# A minibinder against a Catenuloplanes GntR family regulator

The target was a DNA-binding GntR family transcriptional regulator from Catenuloplanes, possibly a single domain of it. Its site comprised a mostly helical surface and adjoining loops, faced by helices 1 and 3 of a 72-residue minibinder.

Target sequence: MGTSKKDRVYDAIRAKILSGDLPAGHKLPPIRLLQEEYGVSYGTLNLVINMLKLEKLIVGYQGDAMYVRHKPGEPPED

Starting binder: SSVEFQRAVSQLIDYYTLGVDEERMLRAAVAVVRAGRALGAEDADDDNRGFGRLFLWLLRRNPRLRRAVRRQ

In silico complex, binder last:
């Protein structure tokens, strides 16, 4: 029934990328604004960012702006 | 510390996504193990568990990383 804030933030951003609401090359909001929007700590949001990087949905170096990748990756089957 | 552990995992993830050579990947994975060993009881939180799961996810997909880590 309940889901963690981490799961909600992850699902929300992932859904926008996969639907195209955040198109390729689009810049994600700064981490600080995302923290305020979702009410989560920096550590939680940093975790979500790295999850999205591993799925090859976003790209960016630590501390820099993050961007939606040009061709959103397909999720692994497992 | 938590900062060191999370940075180590983040660096490994960056290297993985950039496709750097295997030697850099192995060294980054070893650095994660070392930083994880330095975590104390005060570092037991959901964020560190989450980063640990990301590390394990990478190991599952990279047998050579898994072998290097086991030797530590």
């Amino acid at each position: 029934m309940g889901t963690s804030k981490k799961d909600r933030v992850y699902d929300a951003i992932r859904a926008k990328i996969l639907s195209g609401d955040l198109p390729a090359g689009h810049k994600l909001p700064p981490i600080r604004l995302l923290q305020e929007e979702y009410g989560v700590s920096y550590g939680t949001l940093n975790l979500v960012i790295n999850m999205l990087k591993l799925e090859k949905l976003i790209v960016g170096y630590q501390g820099d702006a993050m961007y939606v990748r040009h061709k959103p990756g397909e999720p692994p089957e497992d | 510390s938590s900062v060191e552990f999370q940075r180590a995992v983040s660096q490994l993830i960056d290297y993985y996504t950039l496709g750097v050579d295997e030697e850099r990947m192995l060294r980054a994975a070893v650095a994660v193990v070392r930083a994880g060993r330095a975590l104390g009881a005060e570092d037991a939180d959901d964020d560190n568990r989450g980063f640990g799961r990301l590390f394990l996810w990478l190991l599952r997909r990279n047998p050579r990383l898994r072998r290097a880590v086991r030797r530590q």

All structures and effects described here were predicted by computation, and none was measured experimentally. Each round mutated the best design so far, called the template.

## Helices 1 and 3 against the target's helical face

Round 1 examined D47G with F51S, and predicted binding was diminished. Binder D47 had packed against target G43 and hydrogen-bonded to T44, including its backbone; glycine kept none of this. Binder F51 had covered target N46 and L47, whereas serine only grazed L47. Either loss could have outweighed a new contact between binder D14 and target Y61.

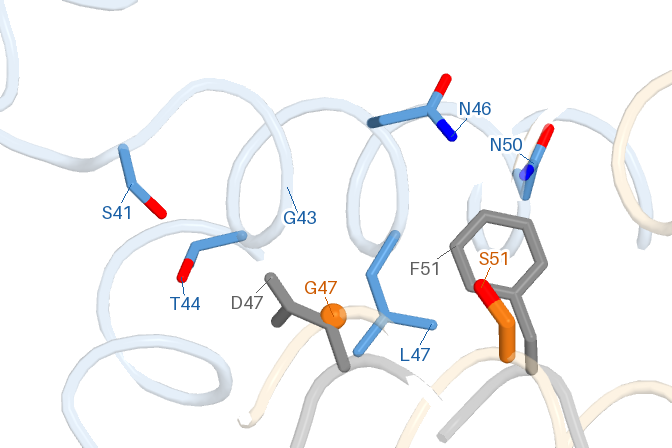
D47G and F51S beside target G43, T44, N46 and L47, with old side chains gray, new ones orange and target residues blue. Each close-up shows one of several predicted models, with close polar atoms joined by dashes; a bond that most other predictions lack is treated as absent in the text.

In round 2 the binder was altered by T17V and G50D, and its modelled grip was loosened. Valine rested against target K53 as threonine had. Binder G50 had only brushed target L47, while aspartate packed there and formed a salt bridge with target K6. Binder W57 also gained target D78, so the contacts did not explain the decline.

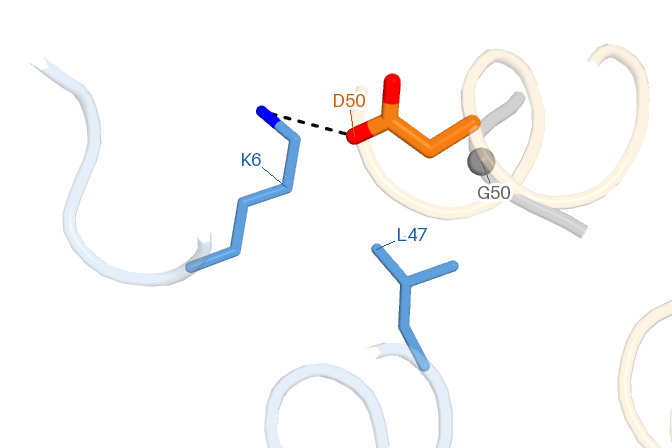
G50D with target K6 and L47.

With R7K and I13F engineered in for round 3, the target was predicted to find the binder a far looser partner. No reliable pose emerged. Binder R7 had scarcely reached target Q62, but I13 had nestled against target N50 and L54, where an aromatic ring may not have fitted.

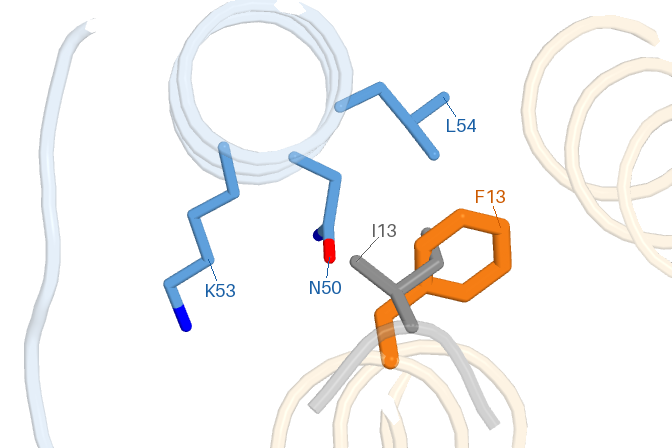
I13F with target N50, K53 and L54.

After Q6S and R53W in round 4, computed binding moved downward relative to the template. Binder Q6 had lightly touched target G43 and N46, and the shorter serine made no lasting contact. Tryptophan removed the positive charge of binder R53 from beside target K6, but found no partner of its own.

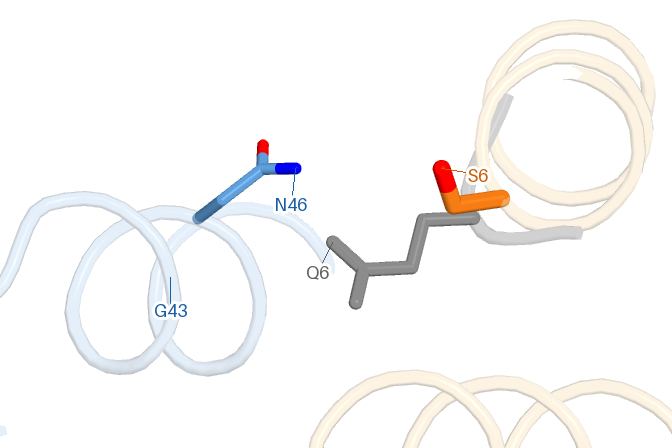
Q6S with target G43 and N46.

In round 5, D14S and W57G yielded a binder expected to grip less firmly than the template. The salt bridge from binder D14 to target K53 became a hydrogen bond, and glycine gave up the tryptophan's packing against target L54. Binder R61 now met that leucine, but binder D47 lost its bond to the target's T44 backbone.

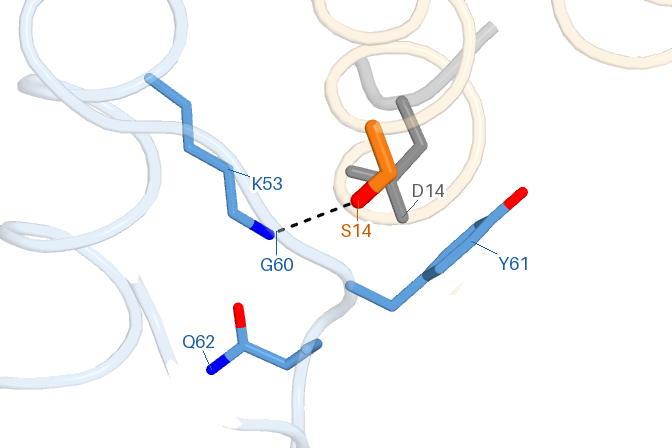
D14S with target K53, G60, Y61 and Q62.

The G50I and L58M mutant of round 6 was predicted to bind far less avidly than the template, and could not be placed with confidence. Binder G50 had lain near target L47, and binder L58 against target L54. Together with G50D, this hinted at little room around binder position 50, though neither mutation was tried alone.

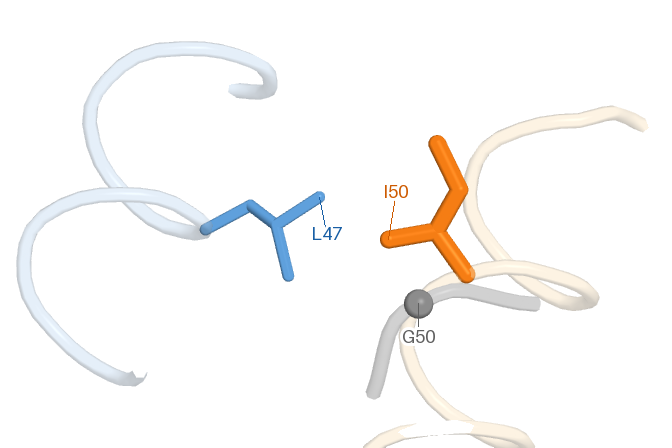
G50I with target L47.

## Helix 1 and the surroundings of the interface

Round 7 examined L18F with R61K. Predicted binding was essentially unaffected, and the template was retained. Binder L18 had met target Y61, and phenylalanine spread onto V59 and G60 as well, while lysine dropped binder R61's faint contact with target D78. Covering more of the loop brought no net benefit in this pairing.

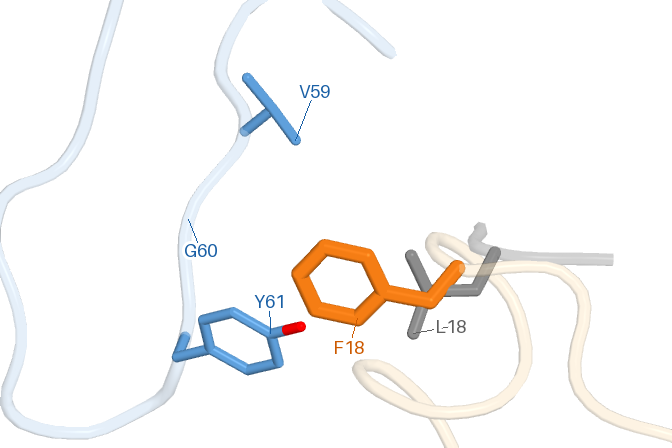
L18F with target V59, G60 and Y61.

In round 8 the binder was altered by I13M and R60V, and its modelled grip was greatly loosened, leaving no trustworthy pose. Binder R60 had made no stable target contact, so suspicion fell on position 13. As with I13F, the surface at target N50 and L54 may have needed isoleucine's compact, branched shape.

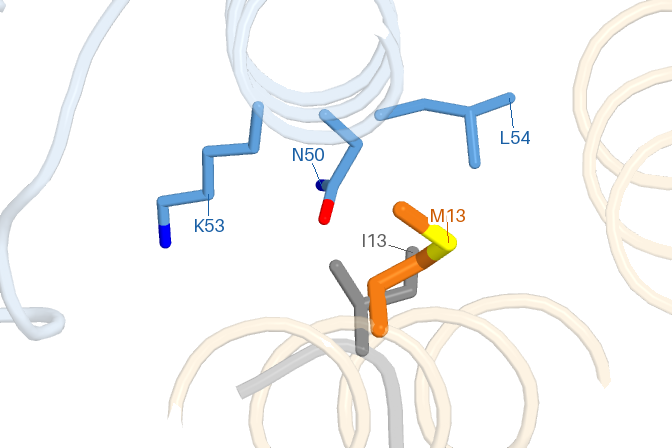
I13M with target N50, K53 and L54.

With G36A and A44M introduced in round 9, the target was predicted to find a tighter partner, and this design became the template. Neither binder position, in helix 2 and a loop respectively, held a steady target contact before or after. Alanine favors helices more than glycine does and may have steadied the fold, but the contacts offered no explanation.

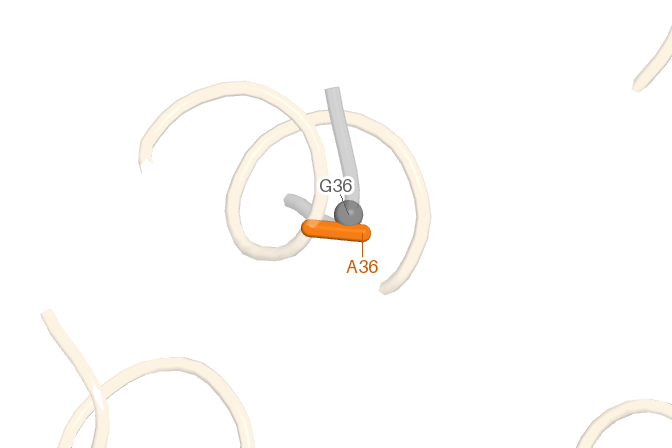
G36A in binder helix 2, with no target residue near enough to draw.

## Around target N50, K53 and L54

After N48D and F51Q in round 10, computed binding moved upward, and both helix 3 mutations were carried forward. Binder position 48 had no lasting target contact in either form. Binder F51 had packed against target N46 and L47; glutamine kept L47 and added a hydrogen bond to target N50. Unlike the earlier serine, it was apparently long enough to combine packing with polar bonding, although N48D may have contributed.

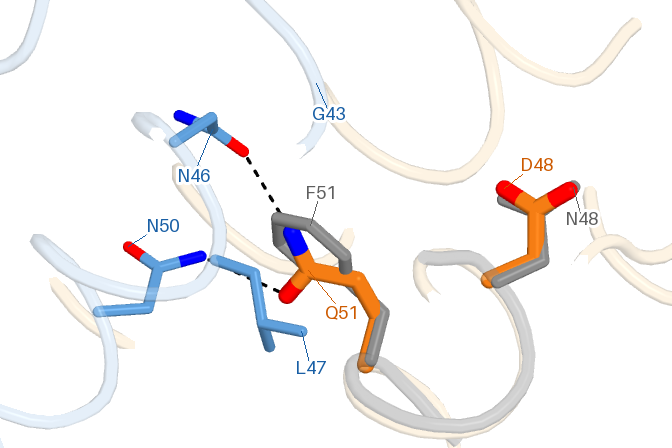
F51Q and N48D with target G43, N46, L47 and N50.

In round 11, D14E and L58F yielded a binder expected to grip far less firmly. In the template, binder D14 paired with target K53, lay against Y61 and hydrogen-bonded to the Q62 backbone. Glutamate merely skimmed Y61 and Q62, suggesting that length mattered as well as charge. Closer packing of binder F58 against target L54 and a new bond from binder D47 to target S41 did not compensate.

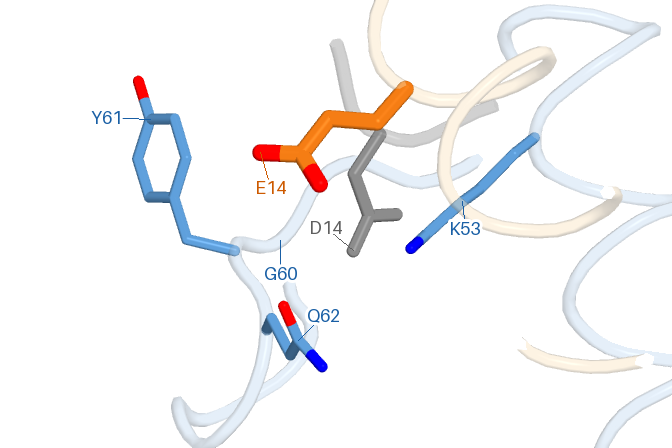
D14E with target K53, G60, Y61 and Q62.

The V20L and L58E mutant of round 12 was predicted to bind much less avidly. Binder loop position 20 stayed off the target and position 58 still only grazed target L54, but binder Y16 lost its contact with that leucine. A charge beside this nonpolar patch, or a bulkier loop residue, may have disturbed the binder's own packing.

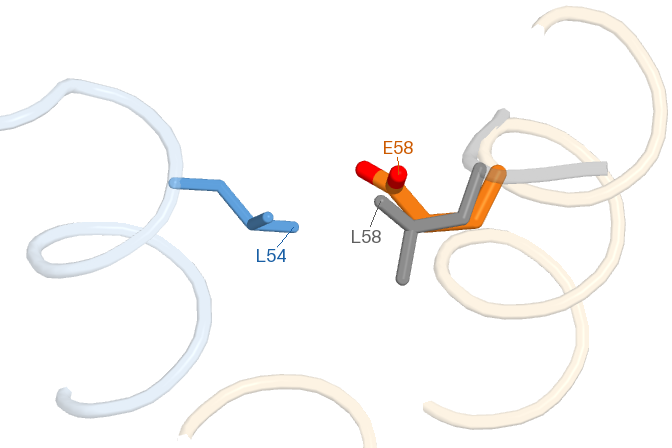
L58E with target L54.

Round 13 examined Q11S with D14V. Predicted binding was sharply diminished, and the complex had no dependable arrangement. Binder Q11 had made only glancing contact with target Q62. The likelier cause was valine, which could supply neither the aspartate's salt bridge to target K53 nor its bond to the Q62 backbone.

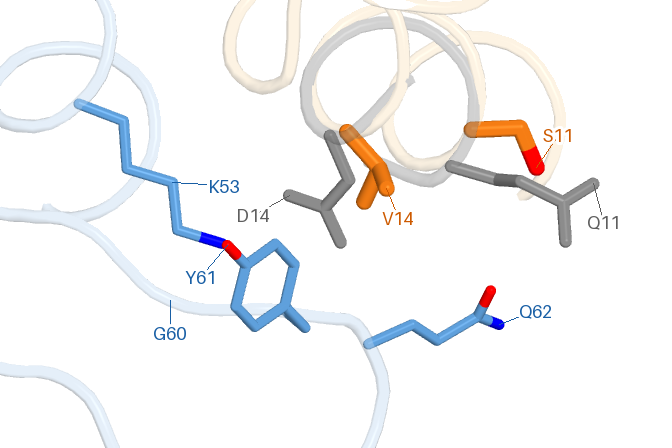
D14V and Q11S with target K53, G60, Y61 and Q62.

## The two ends of helix 1

In round 14 the binder was altered by V3P and Q6E. Its modelled grip was tightened, making this the template. Binder position 3 remained out of contact, while glutamate kept the glutamine's packing against target Y42 and added N46. Binder L58 also settled against target L54. Proline and acidic residues often suit the start of a helix, so either mutation could have helped.

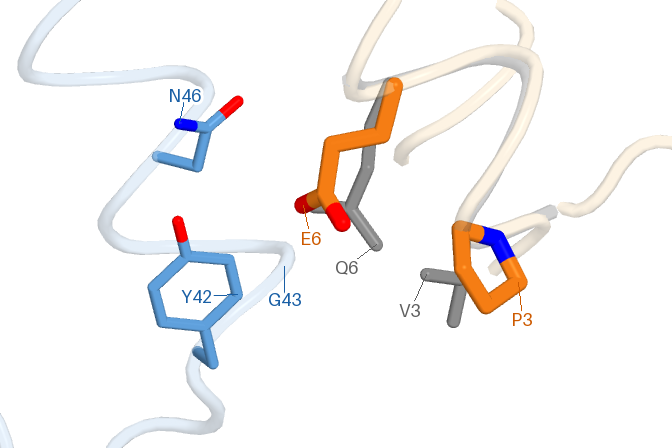
Q6E and V3P with target Y42, G43 and N46.

With Y16I and T17D built in for round 15, the target was predicted to find a much looser partner. Isoleucine lost the tyrosine's contact with target L54. Aspartate traded the threonine's packing against target K53 for salt bridges to target K56 and R69, while binder D14 and Y15 both lost target Y61. The new charge pairs seemed a poor exchange for that packing.

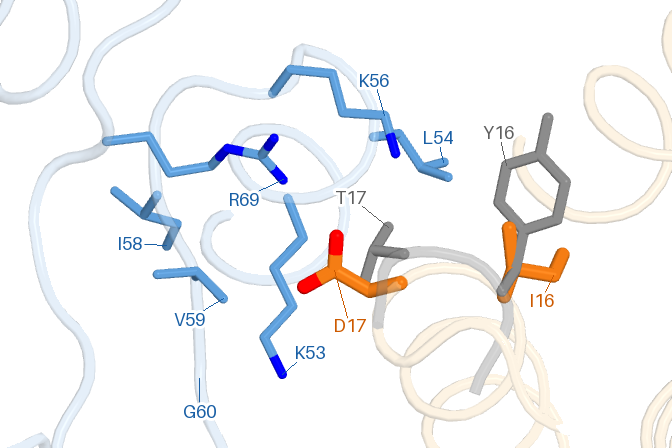
T17D and Y16I with target K53, L54, K56 and R69.

## Along the target helix, from G43 to L54

After S10Q and D47H in round 16, computed binding moved steeply downward. Glutamine preserved binder S10's hydrogen bonds to target N46 and N50 and also reached Q62. Histidine lay against target G43 and L47 but lost the aspartate's bonds to T44, a plausible cost shared with D47G. Binder E6 also left target Y42 and N46, and binder D14 lost its bond to target Q62.

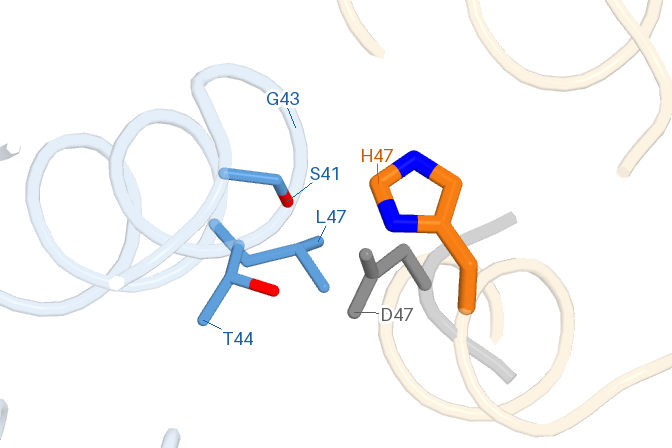
D47H with target S41, G43, T44 and L47.

In round 17, Q11F and L54Q yielded a binder expected to grip far less firmly than the template. Phenylalanine removed binder Q11's hydrogen bond to target Y61. Binder L54 had nested among target L47, N50, M51 and L54; glutamine instead bonded to N50 and the L47 backbone. Binder Q51 lost its bonds to target N46 and N50, and binder D47 its packing against target T44. A polar amide probably suited this largely hydrophobic patch poorly.

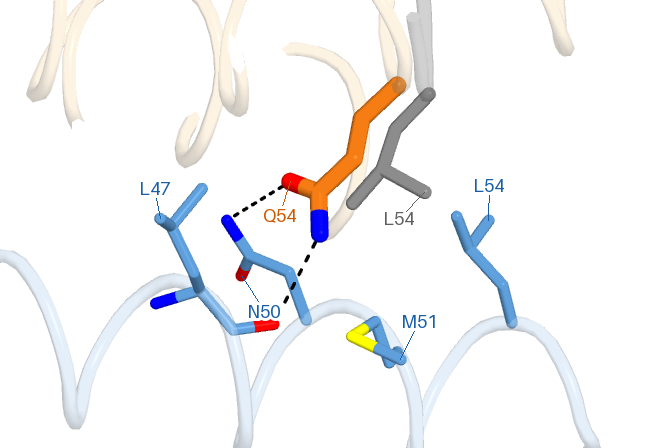
Binder L54Q with target L47, N50, M51 and L54.

## The interface as a whole

The best design was the round 14 template, which carried V3P, Q6E, G36A, A44M, N48D and F51Q and was predicted to bind far better than the start.

Final binder: SSPEFERAVSQLIDYYTLGVDEERMLRAAVAVVRAARALGAEDMDDDDRGQGRLFLWLLRRNPRLRRAVRRQ

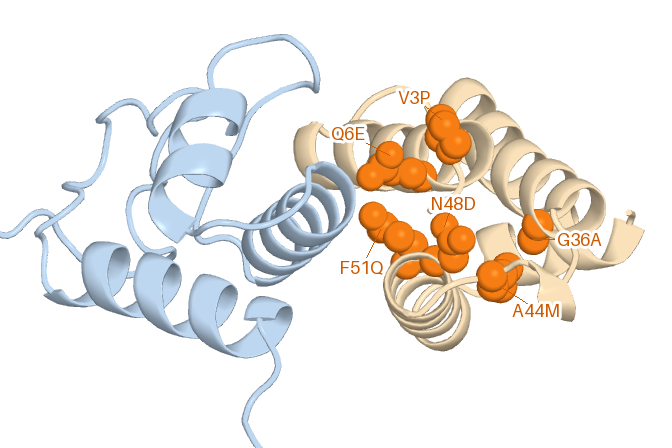
The final complex, with the target pale blue, the binder pale orange and side chains that differ from the start as orange spheres.

Because mutations came in pairs, individual preferences remained inferences. The predictions favored a hydrophobic center, with binder I13 and L54 on the target's L47 to L54 stretch, flanked by binder Y16, W57 and L58. They favored a short acid on either side: binder D14 for target K53 and the Q62 backbone, and binder D47 for target T44. Hydrogen-bonding side chains at binder S10 and Q51 suited target N46 and N50, while binder E6 lay against target Y42.

The predictions argued against reshaping binder I13, lengthening or neutralizing D14, replacing D47, enlarging G50, making L54 or L58 polar, or trading established packing for outlying salt bridges.